# Nanobody substitutions against a DNA polymerase V subunit

The target is the autoproteolytic subunit of translesion error-prone DNA polymerase V from Alphaproteobacteria.

Target sequence: MLDSISYIGPIHSGLALSLPLAPSKVHCGFPSAAEDWLEDKLDLNQKLIKSPSSTFLFRVEGESMTGVGINDGDLLIVDRSIMPKHGKVVVAMVGGDMTVKRLNLKSNPPQLDPANPHFKSITEEFTVWGVVTSSITEL

Starting nanobody, numbered sequentially along the chain: QVQLQESGGGLVQPGGSLRLSCAASGDISRILLTGWYRQSPGKQRELVATIDFEGNANHVYSVKGRFTISRENAKNAWYLQMNSLKPEDTGVYYCHAFLAYGRNSWGQGTQVTVSS

This is the structural model for those sequences.
Amino acid sequence: MLDSISYIGPIHSGLALSLPLAPSKVHCGFPSAAEDWLEDKLDLNQKLIKSPSSTFLFRVEGESMTGVGINDGDLLIVDRSIMPKHGKVVVAMVGGDMTVKRLNLKSNPPQLDPANPHFKSITEEFTVWGVVTSSITEL
Amino acid sequence: QVQLQESGGGLVQPGGSLRLSCAASGDISRILLTGWYRQSPGKQRELVATIDFEGNANHVYSVKGRFTISRENAKNAWYLQMNSLKPEDTGVYYCHAFLAYGRNSWGQGTQVTVSS
Repeated sequence: MLDSISYIGPIHSGLALSLPLAPSKVHCGFPSAAEDWLEDKLDLNQKLIKSPSSTFLFRVEGESMTGVGINDGDLLIVDRSIMPKHGKVVVAMVGGDMTVKRLNLKSNPPQLDPANPHFKSITEEFTVWGVVTSSITEL
Repeated sequence: QVQLQESGGGLVQPGGSLRLSCAASGDISRILLTGWYRQSPGKQRELVATIDFEGNANHVYSVKGRFTISRENAKNAWYLQMNSLKPEDTGVYYCHAFLAYGRNSWGQGTQVTVSS
């Protein structure tokens, strides 16, 4: 089964939402003292979205990239303003279909590599659509 | 758009040398990888060599040791030095640019003929 991705839409700026960031010494899922909490805050949009006007969301349908932590059902944050370089995870067009793979500009010819040994590299001609900067897995 | 122009082809005797040049113009900031392909009579176009903007080059086995791809970033140009040419190297040579976004760019081709 070929894997695929589904386009969801662009990202738009919304209201800022700063949430507490738990300290790194937390064990067994509980944050430490509230004072440590309140000194660190994070807005996920500001953290994850550098260029909102060039950033888009996709849904993963498949398992070709599980080796880099991209799982079936995940959301992908994809930025079209980033120059794709060798080794980046990209959304690419192959024969009119979109897929997520690792860009390999060192092979002859260039190819798209999975991060799962059960899948084969794509050696057909392709174009890069955007660079994946994050994936989000709901547990 | 990226436009590519080849030069340097011609007729050469076996064992001779040629140097192909490719100049790029237009939206050159989109170029990720550059290279050369060739098409012999009656055959499909095949890769010869690639080079990235850092100078990392790859050559196909049939030309390794005889051909050397190089790049001159200041001129947006790349070159194929072809030594020890054989009749089997005869064909149309195309420069090629793999672009960050959009379809790849090809030159119009330059003829290389190796015969005595």

Every structure and binding effect described here is a computed prediction rather than a measurement.

## CDR3 and the CDR2 flank

Is predicted binding increased, decreased or unchanged with valine in place of the binder's Ala100?

It is decreased, so the starting design remains the template, the best design so far on which each variant is built. Ala100 rests against target Pro84, whereas the valine variant cannot be placed reliably. A branched side chain may be too bulky here.

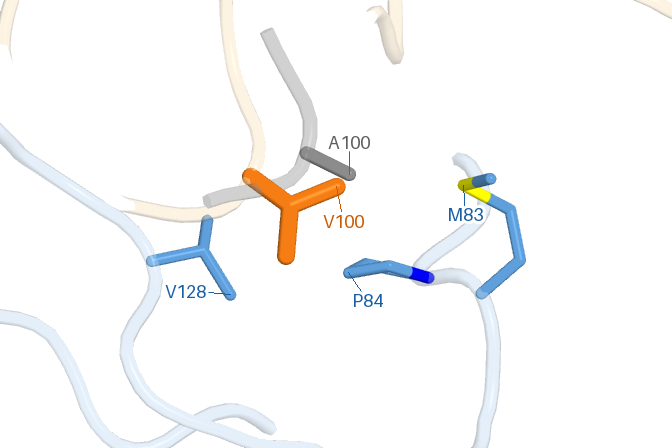
Valine (orange) in place of Ala100 (gray), with target Met83, Pro84 and Val128 (blue). Here and below, any dashes link polar atoms that lie close in one sampled model; the text follows the consensus of the predictions, so the two can differ.

Relative to the template, would tyrosines in place of Asn58 and Asn104 be expected to raise or lower binding?

Lower it, most likely. In the template, Asn58 of CDR2 lies against target Asn108, and Asn104 of CDR3 grazes target Glu125. With the two larger rings, no dependable pose emerges, and either could be responsible.

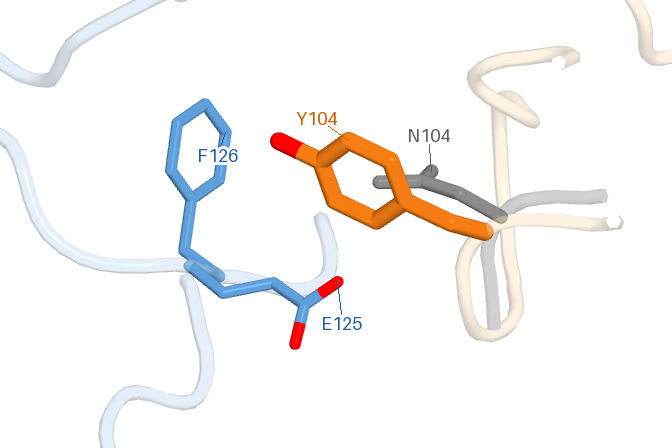
Tyrosine in place of Asn104, with target Glu125 and Phe126.

What is the expected effect of leucine in place of Tyr101 with lysine in place of Asn104?

The pair is expected to diminish binding. Tyr101 contacts target Arg80, Pro84, Val128 and Trp129, and hydrogen-bonds to the target backbone at Arg80 and Ile82. The variant's placement is uncertain. Leucine may fill this site less well than a flat ring, though the lysine could also contribute.

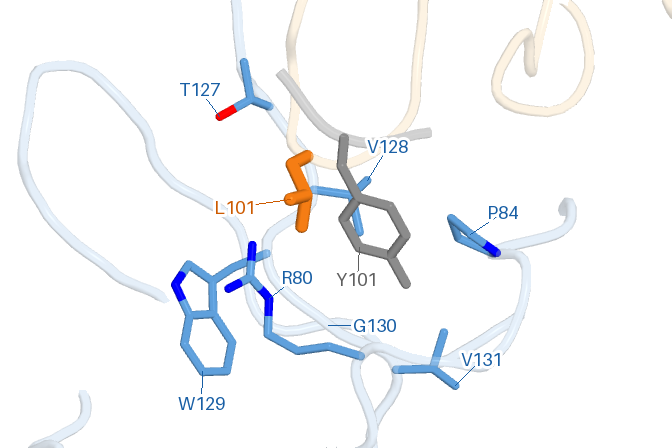
Leucine in place of Tyr101, overlaid on the template's pose, with target Arg80, Pro84, Val128 and Trp129.

How would you classify the predicted effect on binding of aspartate in place of Tyr101?

As a decrease. The tyrosine's packing and hydrogen bonds give way to an unreliable pose. A short, charged side chain probably suits the nonpolar surfaces of target Pro84, Val128 and Trp129 poorly.

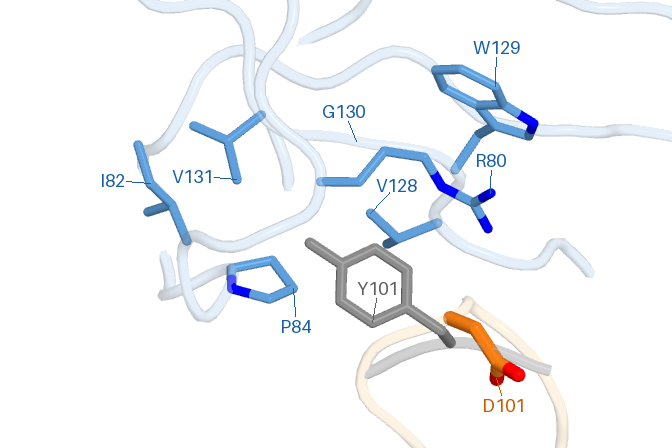
Aspartate in place of Tyr101, overlaid on the template's pose, with target Arg80, Ile82, Pro84, Val128 and Trp129.

Would serine in place of Gly102 raise or lower predicted binding?

Raise it, and this variant becomes the template. Glycine skims target Thr127, while serine also brushes Val128. Elsewhere, binder Leu33 moves from target Pro110 to Leu105, which binder Leu32 releases, and Tyr101 loses its hydrogen bond to target Arg80. These contacts do not readily explain the gain, but serine may make the loop less flexible.

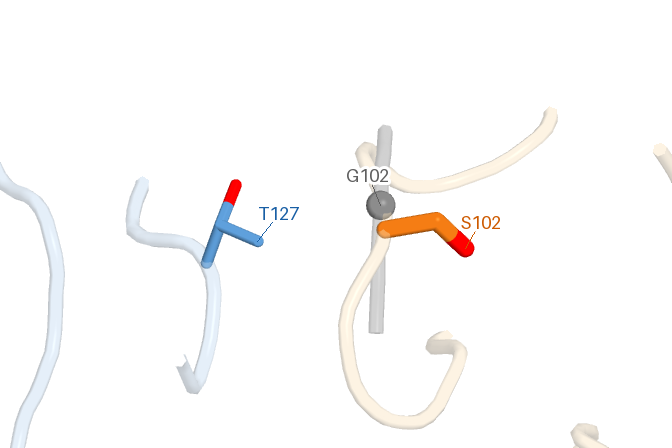
Serine in place of Gly102, with target Thr127.

## CDR1 and the CDR3 tip

What should we expect from threonine in place of Leu32 and asparagine in place of Leu33?

Binding is expected to diminish greatly. Leu32 covers target Met83 and Pro84, and Leu33 meets target Leu105. The variant has no trustworthy pose, plausibly because smaller, polar side chains cover this hydrophobic patch poorly.

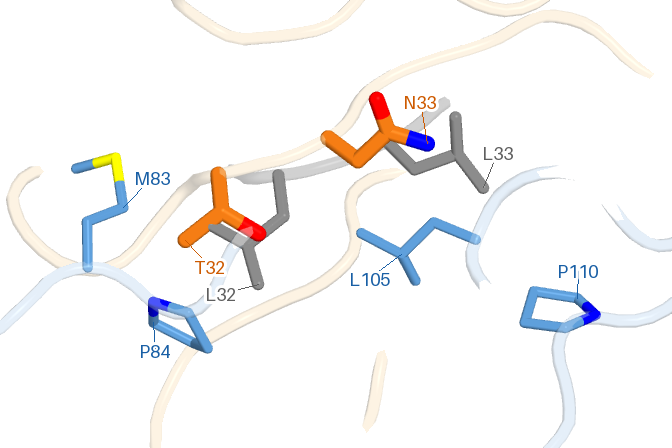
Threonine and asparagine in place of Leu32 and Leu33, with target Met83, Pro84, Leu105 and Pro110.

With phenylalanine in place of Tyr101 and proline in place of Arg103, does modelled binding increase, decrease or stay level?

It increases, and both substitutions enter the template. Phenylalanine gives up the tyrosine's hydrogen bond and packing with target Ile82, but keeps the other ring contacts and a backbone-to-backbone hydrogen bond with target Val128. Proline, like arginine, only grazes target Thr127, and binder Leu33 leaves target Leu105. Proline might stiffen the loop usefully, although neither substitution is tested alone.

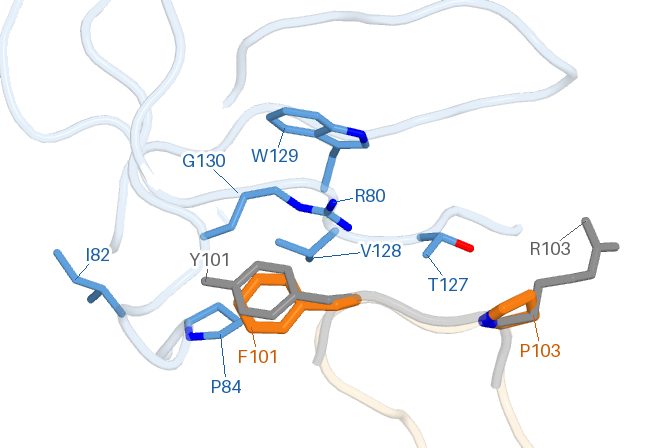
Phenylalanine and proline in place of Tyr101 and Arg103, with target Arg80, Ile82, Pro84 and Thr127 through Gly130.

Would isoleucine in place of Leu33, together with serine in place of Ala100, be expected to raise or lower binding?

Lower it, most likely by a wide margin. Leu33 now sits against target Pro110 and Ala100 against target Pro84, but the variant finds no convincing placement. Altered branching at position 33, a polar hydroxyl at 100, or both could disturb that packing.

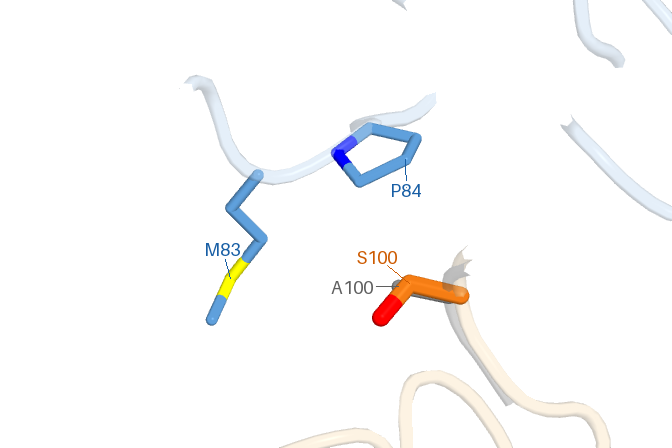
Serine in place of Ala100, with target Met83 and Pro84.

In brief, what is predicted for glycine in place of Ala100 with glutamate in place of Asn104?

Much weaker predicted binding. Glycine removes the methyl group beside target Pro84, while glutamate puts a negative charge where asparagine lightly touches target Glu125 and Phe126. Lost packing and charge repulsion are both plausible, but the pose is too uncertain to tell.

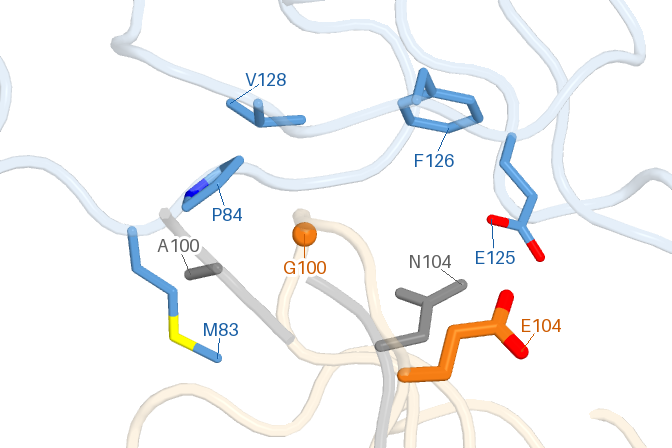
Glycine and glutamate in place of Ala100 and Asn104, with target Met83, Pro84, Glu125, Phe126 and Val128.

## The CDR3 base and neighbouring loops

Is computed binding increased, decreased or unchanged by glycine in place of Phe98 and isoleucine in place of Pro103?

Decreased. Phe98 nestles against target Leu105, Phe126 and Val128, whereas neither new residue holds a lasting contact. The binder shifts: its Phe53 reaches target Met83 and Lys85, and its Glu54 also meets Lys85. Meanwhile, Ala100 leaves target Pro84, and Phe101 leaves target Val128 and Trp129. Removing a hydrophobic support may unseat CDR3, though losing the proline could matter too.

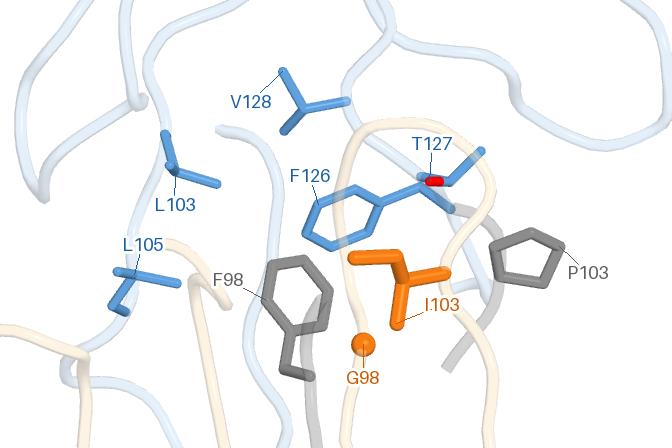
Glycine and isoleucine in place of Phe98 and Pro103, with target Leu103, Leu105 and Phe126 through Val128.

Relative to the template, would tryptophan in place of Phe98 and tyrosine in place of Phe101 raise or lower binding?

Neither; binding is predicted to stay about the same, and the template stands. Tryptophan trades target Leu105, Phe126 and Val128 for Pro110, while tyrosine restores the hydrogen bond to the backbone of target Ile82. The effects may cancel, or both may be small.

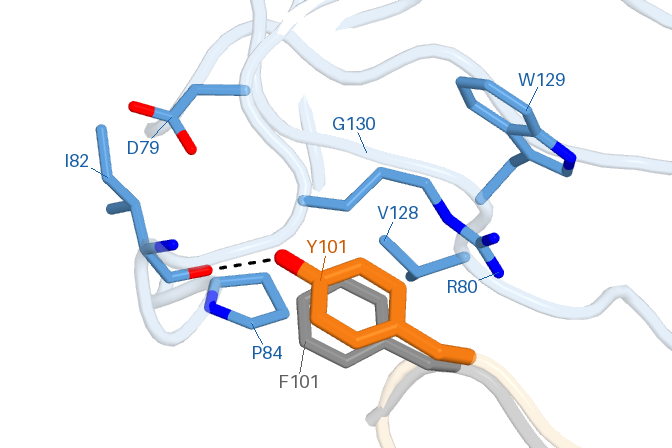
Tyrosine in place of Phe101, with target Arg80, Ile82, Pro84, Val128 and Trp129.

What is the expected effect of serine in place of Phe53 with leucine in place of Phe98?

The pair is expected to enhance binding greatly, and both carry forward. Position 53 has no persistent target contact before or after. Leucine keeps only target Phe126 among the ring's partners, Phe101 stops packing against target Val128, and Asn104 gains a hydrogen bond to target Glu125. A smaller hydrophobic residue may let CDR3 settle better, but the contacts hardly explain so large a gain, and the serine may share the credit.

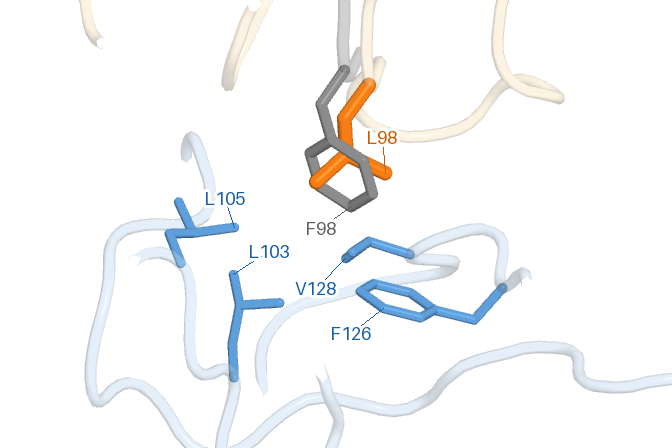
Leucine in place of Phe98, with target Leu103, Leu105, Phe126 and Val128.

## Around the target's Pro84 and Pro110

How would you classify the effect of glycine in place of Ala100 on its own?

As a large decrease in predicted binding. Alanine's packing against target Pro84 dwindles to glancing contact with Pro84 and Val128, and new packing between binder Asn104 and target Glu125 does not compensate. The methyl group probably fills a small space and may also restrain the loop.

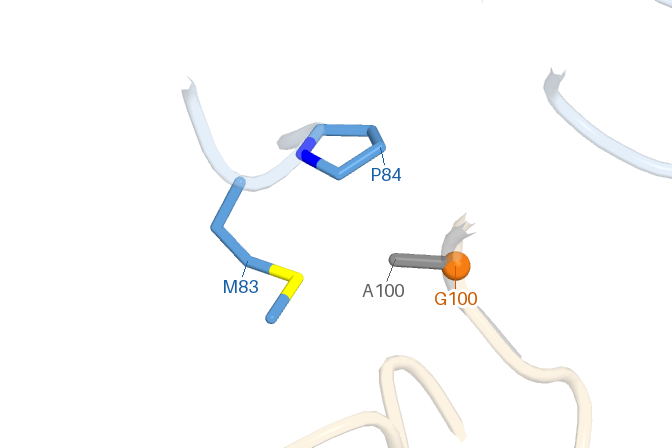
Glycine in place of Ala100, with target Met83 and Pro84.

Would isoleucine in place of Leu98 and tryptophan in place of Phe101 be expected to raise or lower binding?

Raise it, most likely, making this variant the template. Isoleucine retains target Phe126 and adds Pro110. Tryptophan exchanges target Trp129 and Gly130 for Met83, keeping Arg80, Pro84 and the backbone bond with Val128. It also hydrogen-bonds to the backbone of target Arg80, presumably through the ring NH that phenylalanine lacks. Binder Asn104 gains packing against target Glu125. Either substitution could drive the improvement.

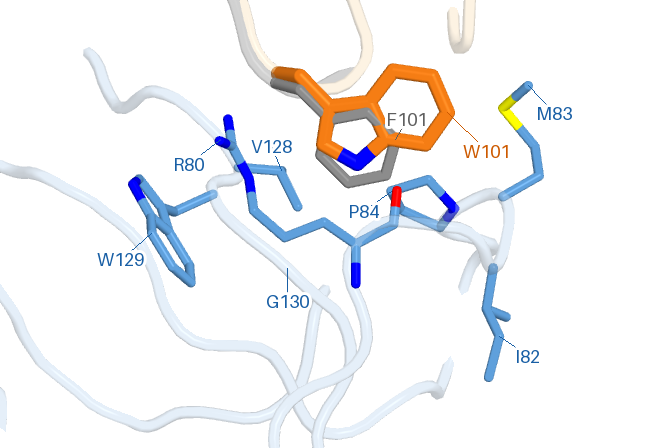
Tryptophan in place of Phe101, with target Arg80, Met83, Pro84, Val128 and Trp129.

What should we expect from phenylalanine in place of Leu33 with tyrosine in place of Trp101?

Binding is expected to diminish sharply. Phenylalanine meets target Leu105 and Pro110 as leucine does. Tyrosine hydrogen-bonds to the target backbone at Ile82 instead of Arg80, leaves Met83, and adds packing on Ile82, Val128, Trp129 and Gly130. Binder Asn58 gains contact with target Asn108, while binder Trp106 loses its hydrogen bond to target Glu125. Since earlier templates accommodate tyrosine, bulk at position 33 is a suspect, but losing the tryptophan may matter as well.

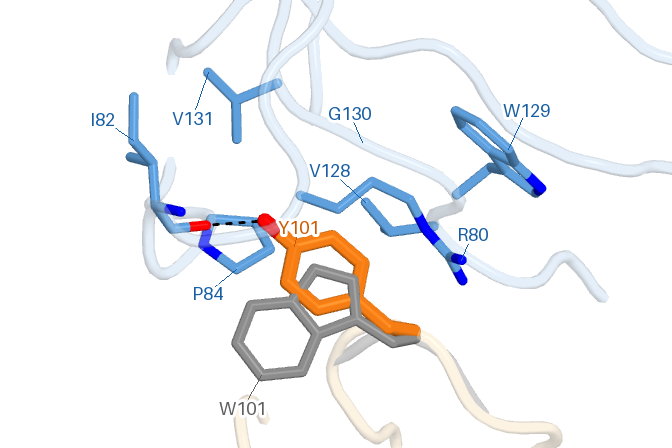
Tyrosine in place of Trp101, with target Arg80, Ile82, Pro84, Val128 and Trp129.

## The whole interface

The best design carries serine in place of Phe53, isoleucine in place of Phe98, tryptophan in place of Tyr101, serine in place of Gly102 and proline in place of Arg103. It is predicted to bind far better than the start, with a confidently modelled interface.

Its sequence: QVQLQESGGGLVQPGGSLRLSCAASGDISRILLTGWYRQSPGKQRELVATIDSEGNANHVYSVKGRFTISRENAKNAWYLQMNSLKPEDTGVYYCHAILAWSPNSWGQGTQVTVSS

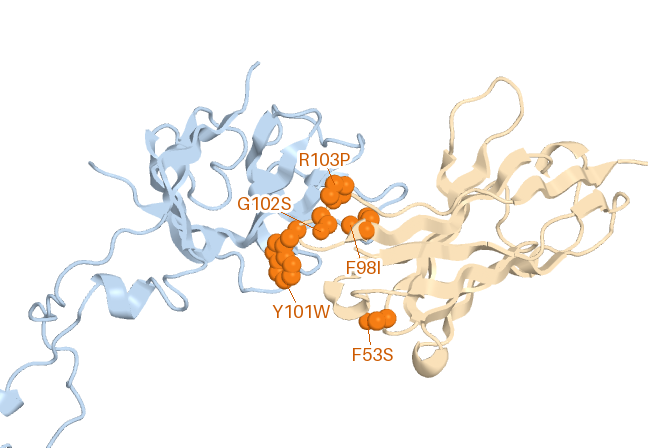
The final complex, with the target pale blue, the binder pale orange and side chains that differ from the start as orange spheres.

The predictions favor a largely hydrophobic interface centred on target Pro84. The clearest preference is for alanine at binder position 100, where glycine and valine each fare worse alone. Position 101 favors an aromatic ring, with its backbone bonded to target Val128. Position 98 does best with leucine or isoleucine against target Phe126, although that evidence comes from paired substitutions.

Around this core, the predictions favor keeping binder Leu32 on target Met83 and Pro84, and Leu33 on target Leu105 and Pro110. In the best design, binder Leu47 rests on target Asn108 and Pro109, Asn58 hydrogen-bonds to the backbone of target Lys106, and Asn104 and Trp106 hydrogen-bond to target Glu125. Binder Ser102 helps despite little contact, while the separate contributions of Ser53 and Pro103 remain unknown.

The predictions argue against aspartate at binder position 101. Less directly, paired substitutions warn against polar residues at 32 and 33, glycine at 98, and bulky or charged replacements for Asn104.